# Fitting a nanobody to a HigA antidote protein

The site on this HigA-family addiction module antidote protein from Spiribacter posed a mixed chemical problem. Its largely helical surface set greasy side chains among acidic and basic ones, so a binder had to cover the former without stranding the latter away from water.

The target sequence was: MTGFAPLDGDKRPDAVDQALAPIPPGEVLTDQFMRPRSIRPTLLARAIRVPVNRITEIQCGRRRITAQTALLFARYFSTSPEFWMRLQMEYDLRAARLSRSTRAHLLDISRHVPLPPGHKAKG

The starting nanobody was: QVQLVESGGGSVQAGGSLRLSCAASGRTSSILATAWFRQAPGKERENVAVISHGTGKTYYAESVKGRFTISRDNAKNTVYLQMNSLKPEDTAVYYCAARALIIIGGDSYEWEDYWGQGTQVTVSS

Folding the sequences together gives this model.
């Protein structure tokens, strides 16, 4: 886990990972791929043959990057599709962990405890 | 690769104002978000405000909402925290932090977090 550094050398625990709002993949698309290349949403949409609202909704965080879209971005920007899917997966998990309803639900779930060898479950 | 320097801390009477600055240098184009944190003596560090570099969207802790404003000047690579209506409970060391995306070979990436040295804010009654 690259975001969790050991506490050697007087480094503070890394609360930034836990406290910062998760970064939506659409912000990475916009700030690290489109803006540096002067690519506007209409140009990208035309280049990968999708409606422009798919691009703008991803940029604003209203739409997820699906595997299909990841393949299109990967082709156009010369990345792997896994690059985009990892960004989406990380965002989804961090957002879910920050959700109050998800936290409450998790507190109600007990971990599975395996039965000892030779023990038979009843019922 | 990124260095952050806070400035603007100091002492002020309750009800007063201060403006903190977080100047970034180095590979600042890789930064996607900047945040202010604070830590009072004997307390846990808390996030105060966050700004997205891509969208400009901002987030605030409930304890500072309406009194503090985070903003960014792209041309100066500087993020500000305008602190108004200061209260003694705002006394703390304030830190800026930045989260950057480091793209590796077009196939992968790593998140890098950078921290400033901190600047003291003291609000007396």
């Amino acid at each position: 886990m690259t975001g969790f550094a050991p506490l050697d050398g007087d480094k503070r625990p890394d609360a930034v990972d836990q406290a910062l709002a998760p970064i939506p993949p659409g912000e990475v698309l916009t700030d690290q791929f489109m803006r540096p290349r002067s690519i506007r949403p209409t140009l990208l949409a035309r280049a990968i043959r999708v409606p422009v609202n798919r691009i703008t909704e991803i940029q604003c965080g209203r739409r997820r990057i699906t595997a299909q879209t990841a393949l299109l971005f990967a082709r156009y920007f010369s990345t792997s599709p896994e690059f985009w899917m990892r960004l989406q997966m990380e965002y989804d998990l961090r957002a879910a962990r920050l959700s109050r309803s998800t936290r409450a639900h998790l507190l109600d779930i007990s971990r599975h405890v395996p039965l000892p060898p030779g023990h038979k479950a009843k019922g | 690769q990124v260095q952050l320097v806070e400035s603007g801390g100091g002492s002020v009477q309750a009800g007063g104002s201060l403006r903190l600055s977080c100047a970034a240098s180095g590979r600042t184009s890789s930064i996607l978000a900047t945040a202010w944190f604070r830590q009072a003596p004997g307390k846990e560090r808390e996030n105060v405000a966050v700004i997205s570099h891509g969208t400009g969207k901002t987030y605030y802790a409930e304890s500072v909402k309406g009194r503090f404003t985070i903003s960014r000047d792209n041309a100066k690579n500087t993020v500000y925290l305008q602190m108004n209506s200061l209260k003694p409970e705002d006394t703390a060391v304030y830190y800026c932090a930045a989260r950057a995306l480091i793209i590796i070979g077009g196939d992968s990436y790593e998140w890098e977090d950078y921290w400033g040295q901190g600047t003291q804010v003291t609000v007396s009654s």

Numbering runs sequentially along each chain and follows no antibody scheme. All structures and outcomes here were computed, and none was checked by experiment.

## 1. Gly54Ser

With Gly54Ser in CDR2, the complex was predicted to form more readily than with the starting design. Glycine had offered only a backbone hydrogen bond to the target's Arg35. Serine kept it and also lay against target Glu27 and Asp31. A small side chain probably filled spare room beside that helix, although the pose shifted too. This mutant became the running best.

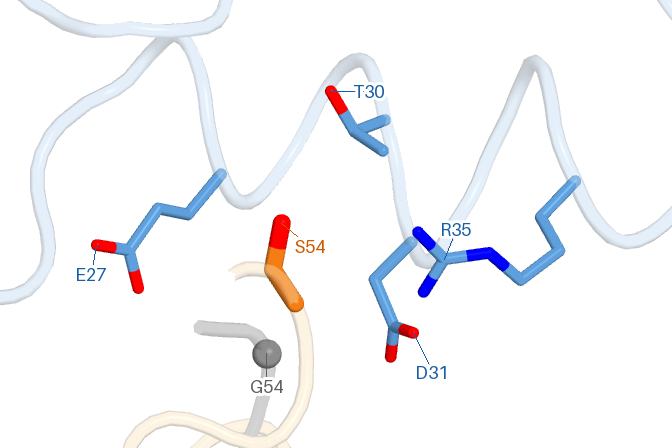
Gly54Ser, with the old residue gray, the new one orange, and target Glu27, Thr30, Asp31 and Arg35 blue. Each close-up shows one of several predicted models, with close polar atoms joined by dashes; some don't hold up in repeat predictions, and the text doesn't count them.

## 2. His53Pro, Ala98Thr, Arg99Ala, Leu101Phe

Once His53Pro, Ala98Thr, Arg99Ala and Leu101Phe were introduced, the nanobody became a far weaker predicted binder, and the swaps were dropped. No reliable pose emerged. In CDR3, Arg99 had rested on target Leu20 and Ile23, and Leu101 on target Val28, whereas binder His53 and Ala98 had only grazed the surface. Stripping one hydrophobic contact while crowding another could explain the loss, though no swap was isolated.

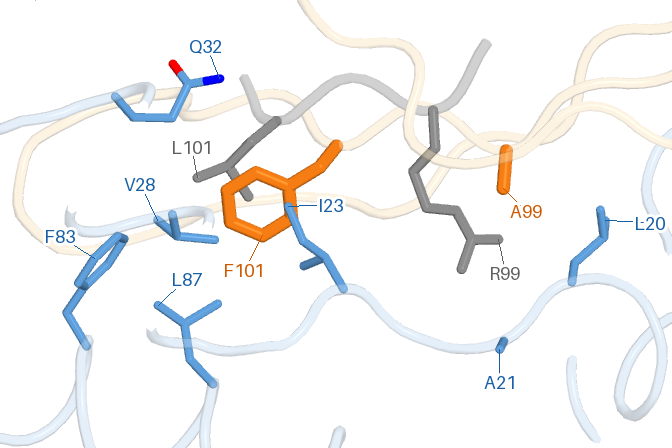
Arg99Ala and Leu101Phe, with target residues including Leu20, Ile23 and Val28.

## 3. Ser29Arg, Thr58Ser, Arg99Tyr, Gly106Thr

The affinity of the Ser29Arg, Thr58Ser, Arg99Tyr and Gly106Thr mutant was estimated to be far below that of the running best, which stood. The complex could not be placed with confidence. Binder Ser29 and Gly106 had used their backbones to bond to target Gln32 and Ser80, respectively, and binder Thr58 had no steady partner. That left Arg99, whose side chain did touch the target, as a plausible suspect.

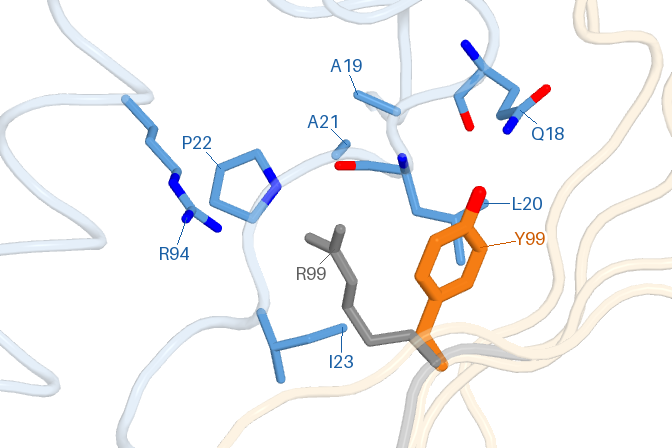
Arg99Tyr laid onto the earlier pose, near target Leu20, Ile23 and Arg94.

## 4. Ser52Arg, Leu101Ile

With Ser52Arg and Leu101Ile on the binder, predicted affinity increased relative to the running best. In CDR2, serine's hydrogen bond to target Glu27 gave way to an arginine that lay along the glutamate, formed a salt bridge with it and bonded to the backbone of target Pro22. In CDR3, isoleucine kept leucine's contact with target Val28 and added Gln32.

The pose shifted, and some hydrogen bonds went, including one from the backbone of binder Asp107 to target Ser80. Charge pairing was an attractive explanation for the gain, but the swaps were not separated. Both were carried forward.

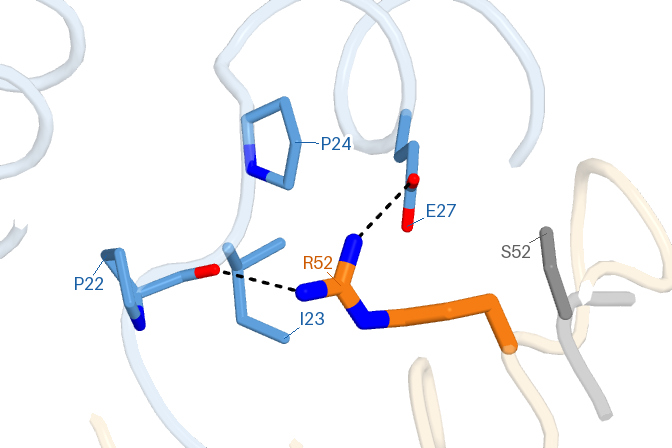
Ser52Arg beside target Pro22, Ile23, Pro24 and Glu27.

## 5. Ser30Arg, Thr55Gly, Lys57Phe, Arg99Trp

What Ser30Arg, Thr55Gly, Lys57Phe and Arg99Trp did, basically, was sharply reduce predicted binding, leaving no trustworthy pose. Binder Ser30 and Lys57 had been marginal, but Thr55 had leaned on target Glu27, and binder Arg99 on target Leu20 and Ile23. Removing that arginine's charge from near target Arg94 might have seemed helpful, but any benefit was apparently outweighed. None was kept.

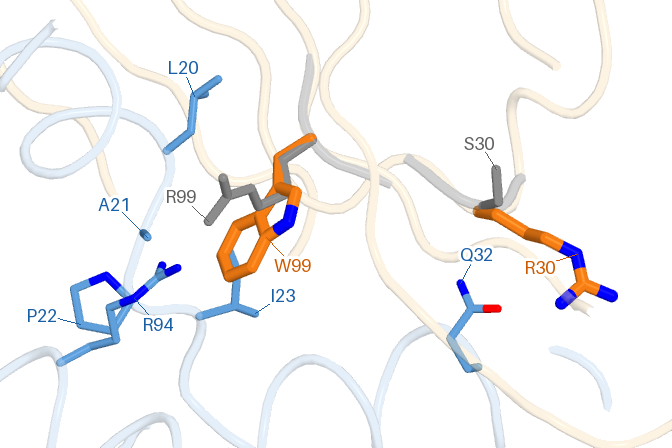
Arg99Trp and Ser30Arg laid onto the earlier pose, near target Leu20, Ile23, Gln32 and Arg94.

## 6. Leu32Met, Ser54Ala, Ala97Tyr, Ile104Thr

When the binder took on Leu32Met, Ser54Ala, Ala97Tyr and Ile104Thr, the complex was expected to form more readily. In CDR1, leucine had touched target Ile23 and Asp31, while the longer, flexible methionine also reached Glu27, Val28 and Gln32. In CDR3, Tyr97 settled against target Leu20, which alanine had scarcely reached, and framework Phe37 joined it.

Binder Ala54 retained serine's packing but lost a backbone hydrogen bond to target Asp31, and binder position 104 had no steady contact either way. Broader packing probably lay behind the shared gain. All four swaps entered the running best.

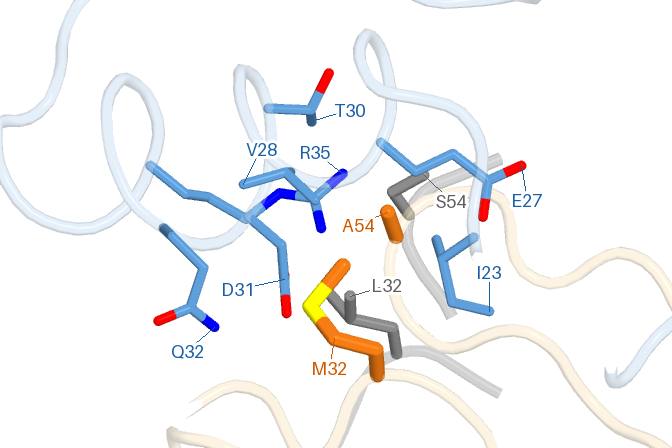
Leu32Met and Ser54Ala with target Ile23, Glu27, Val28, Asp31, Gln32 and Arg35.

## 7. Tyr97Ala, Asp113Asn

Once Tyr97Ala and Asp113Asn were introduced, the modelled binder was neither appreciably tighter nor weaker. Target Leu20 lost the tyrosine and binder Phe37, which now met target Ala15, Val16 and Ala19. In CDR3, Asn113 touched target Asp14 and Val16 and hydrogen-bonded to Asp17, where aspartate had made no steady contact. A neutral amide should suit that acidic patch, so gains may have offset losses. The running best stayed.

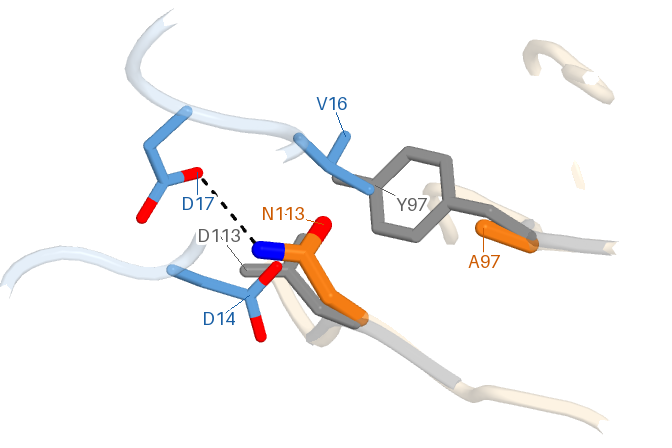
Asp113Asn and Tyr97Ala near target Asp14, Val16 and Asp17, with the old binder laid onto the new pose.

## 8. Ser30His, Ile101Pro

The Ser30His and Ile101Pro mutant's affinity was estimated to be much lower than that of the running best. Histidine, like serine, merely brushed target Gln32, while proline kept Gln32 but lost target Val28. Hydrogen bonds from binder Ser29 to target Gln32 and from binder Trp111 to target Glu90 also disappeared. Proline's constrained backbone may have distorted CDR3, though histidine could have contributed. Both were discarded.

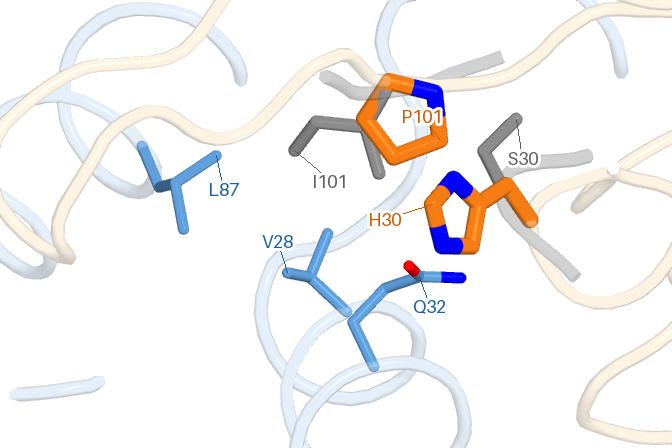
Ile101Pro and Ser30His with target Val28, Gln32 and Leu87.

## 9. Ile31Asn

With Ile31Asn on the binder, computed affinity roughly matched the running best. Either residue at this CDR1 position only skimmed target Asp31, so trading a greasy side chain for a polar one probably changed little at the interface. Isoleucine was retained.

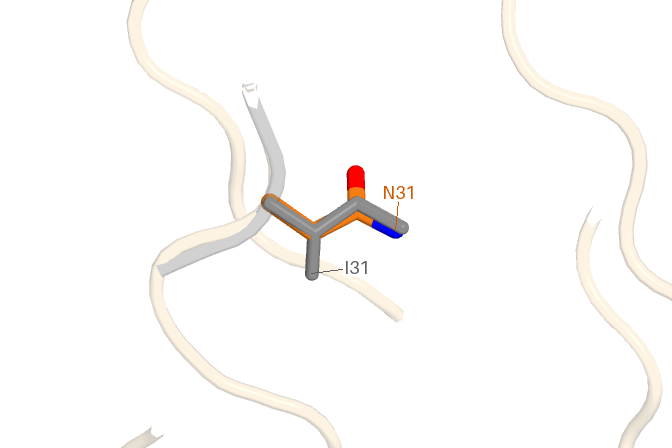
Ile31Asn, with no target residue near enough to draw.

## 10. Tyr59Trp, Gly106Thr, Asp107Lys, Tyr109Val

The net effect of Tyr59Trp, Gly106Thr, Asp107Lys and Tyr109Val was to reduce predicted binding. In CDR3, Tyr109 had lain across target Phe83, Arg86, Leu87 and Glu90, hydrogen-bonding to Glu90 and the helix backbone. Valine kept only the Phe83 and Leu87 packing. In CDR2, Trp59 lost tyrosine's hold on target Val16 and Ala19.

Binder Lys107 preserved a backbone bond to target Arg86, and binder Thr106 added contacts with target Ser78 and Thr79, but these apparently could not make up for the tyrosines. The mutant was set aside.

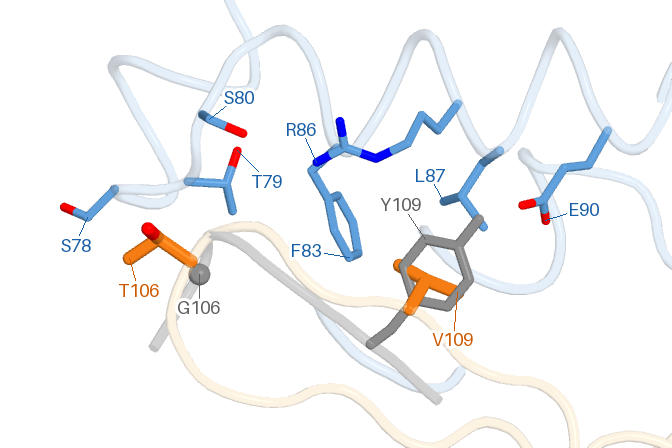
Tyr109Val and Gly106Thr with target Ser78, Thr79, Ser80, Phe83, Leu87 and Glu90.

## 11. Tyr97Thr, Tyr109Arg

When the binder underwent Tyr97Thr and Tyr109Arg, the complex was predicted to form less readily. Arg109 still touched target Phe83 and Leu87 and made a salt bridge with Glu90, but lacked tyrosine's bonds to the helix backbone. Binder Thr97 hardly reached target Leu20. The new charge pair seemingly did not repay the combined losses, and both tyrosines stayed.

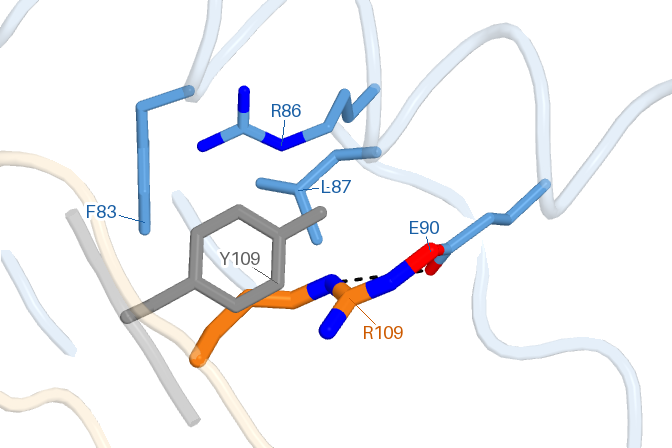
Tyr109Arg beside target Phe83, Arg86, Leu87 and Glu90.

## 12. Arg99Phe, Ile101Gln

Once Arg99Phe and Ile101Gln went in, the nanobody became a much weaker binder in the prediction, with no dependable pose. Arg99 had been hydrogen-bonded to the backbone of target Leu20, something a phenylalanine side chain cannot do. Glutamine put a polar amide where isoleucine had met target Val28 and Gln32. Either could have done the damage, and neither was kept.

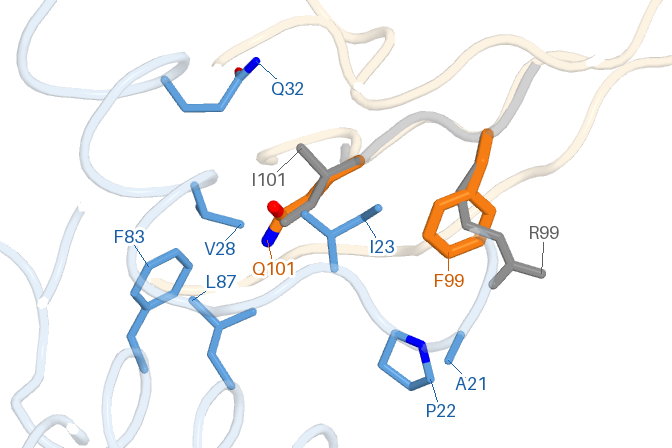
Arg99Phe and Ile101Gln laid onto the earlier pose, near target Ile23, Val28 and Gln32.

## 13. Arg52Ile, Tyr109Lys

For Arg52Ile with Tyr109Lys, estimated affinity fell far below that of the running best, which was retained. No convincing complex was found. Isoleucine could not reproduce arginine's salt bridge to target Glu27 or its bond to the backbone of target Ala19, and lysine lacked the ring that had covered target Phe83 and Leu87. The pair probably loosened separate anchors at once.

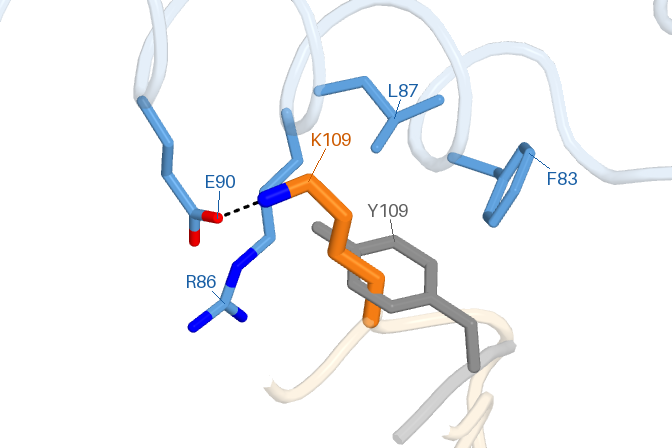
Tyr109Lys with target Phe83, Arg86, Leu87 and Glu90.

## 14. Ser29Lys

Ser29Lys on the binder left predicted affinity about level with the running best. This CDR1 position bonded to target Gln32 through its backbone both before and after, which likely explained the tolerance. Serine stayed.

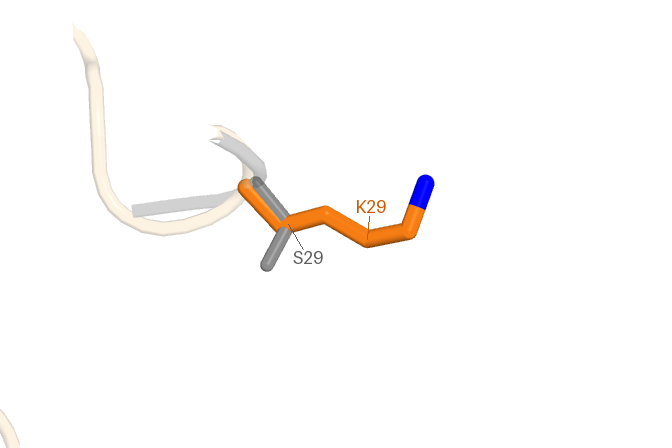
Ser29Lys, with no target residue close enough to show.

## 15. Ala35Ser, Gly106Leu

What Ala35Ser and Gly106Leu did, basically, was leave modelled binding about as it was. Serine in CDR1 touched target Leu20 as alanine had, and leucine in CDR3 kept glycine's backbone-to-backbone bond with target Ser80. Neither appeared to add anything, and neither was adopted.

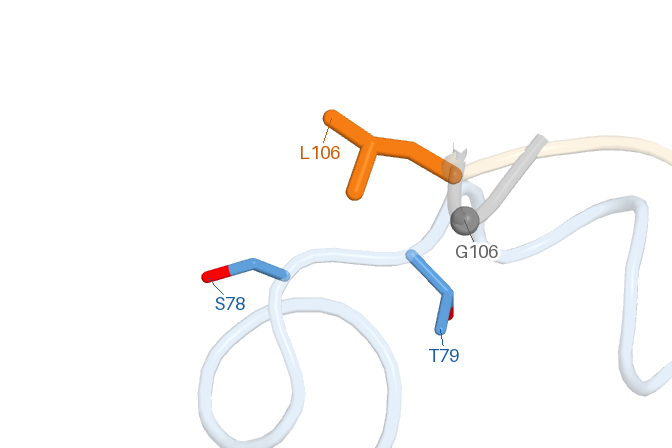
Gly106Leu beside target Ser78 and Thr79.

## The resulting design

The best design overall was mutant 6, predicted to bind far better than the start. It differed by Leu32Met, Ser52Arg, Gly54Ala (by way of serine), Ala97Tyr, Leu101Ile and Ile104Thr, and its interface was modelled with confidence.

Its sequence was: QVQLVESGGGSVQAGGSLRLSCAASGRTSSIMATAWFRQAPGKERENVAVIRHATGKTYYAESVKGRFTISRDNAKNTVYLQMNSLKPEDTAVYYCYARAIIITGGDSYEWEDYWGQGTQVTVSS

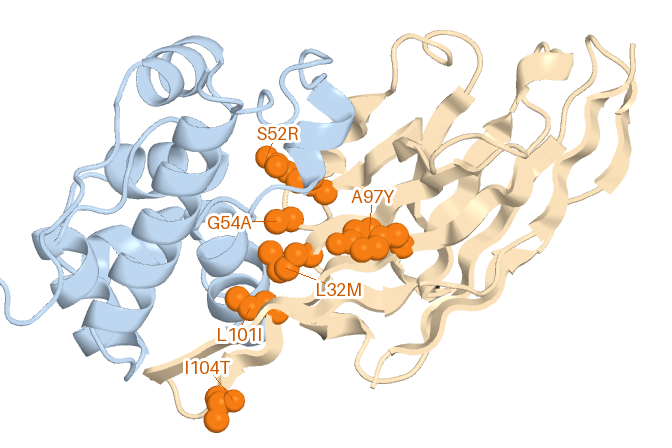
The whole final complex, target pale blue and binder pale orange, with side chains that differ from the start as orange spheres.

## What this target wants

The predictions favored hydrophobic cover combined with well-placed polar groups. In CDR3, that meant Tyr109 along the target's Phe83 to Glu90 helix, an aliphatic residue such as Ile101 on target Val28, and Arg99 beside target Leu20. Binder Ile103 and Trp111 completed that face but were never varied.

Elsewhere, the favored combinations had Arg52 paired with target Glu27, a small serine or alanine at binder position 54, and flexible Met32 across the target's Ile23 to Gln32 stretch. Binder Tyr97 covered target Leu20, though it was dispensable when Asp113Asn accompanied its removal. Binder positions 29, 31, 35 and 106 each tolerated a swap.

The predictions disfavored mutants that replaced Arg99, put valine or a basic residue at 109, or placed proline, glutamine or phenylalanine at 101. Those swaps always came with others, so the warnings rest on recurring patterns rather than isolated tests.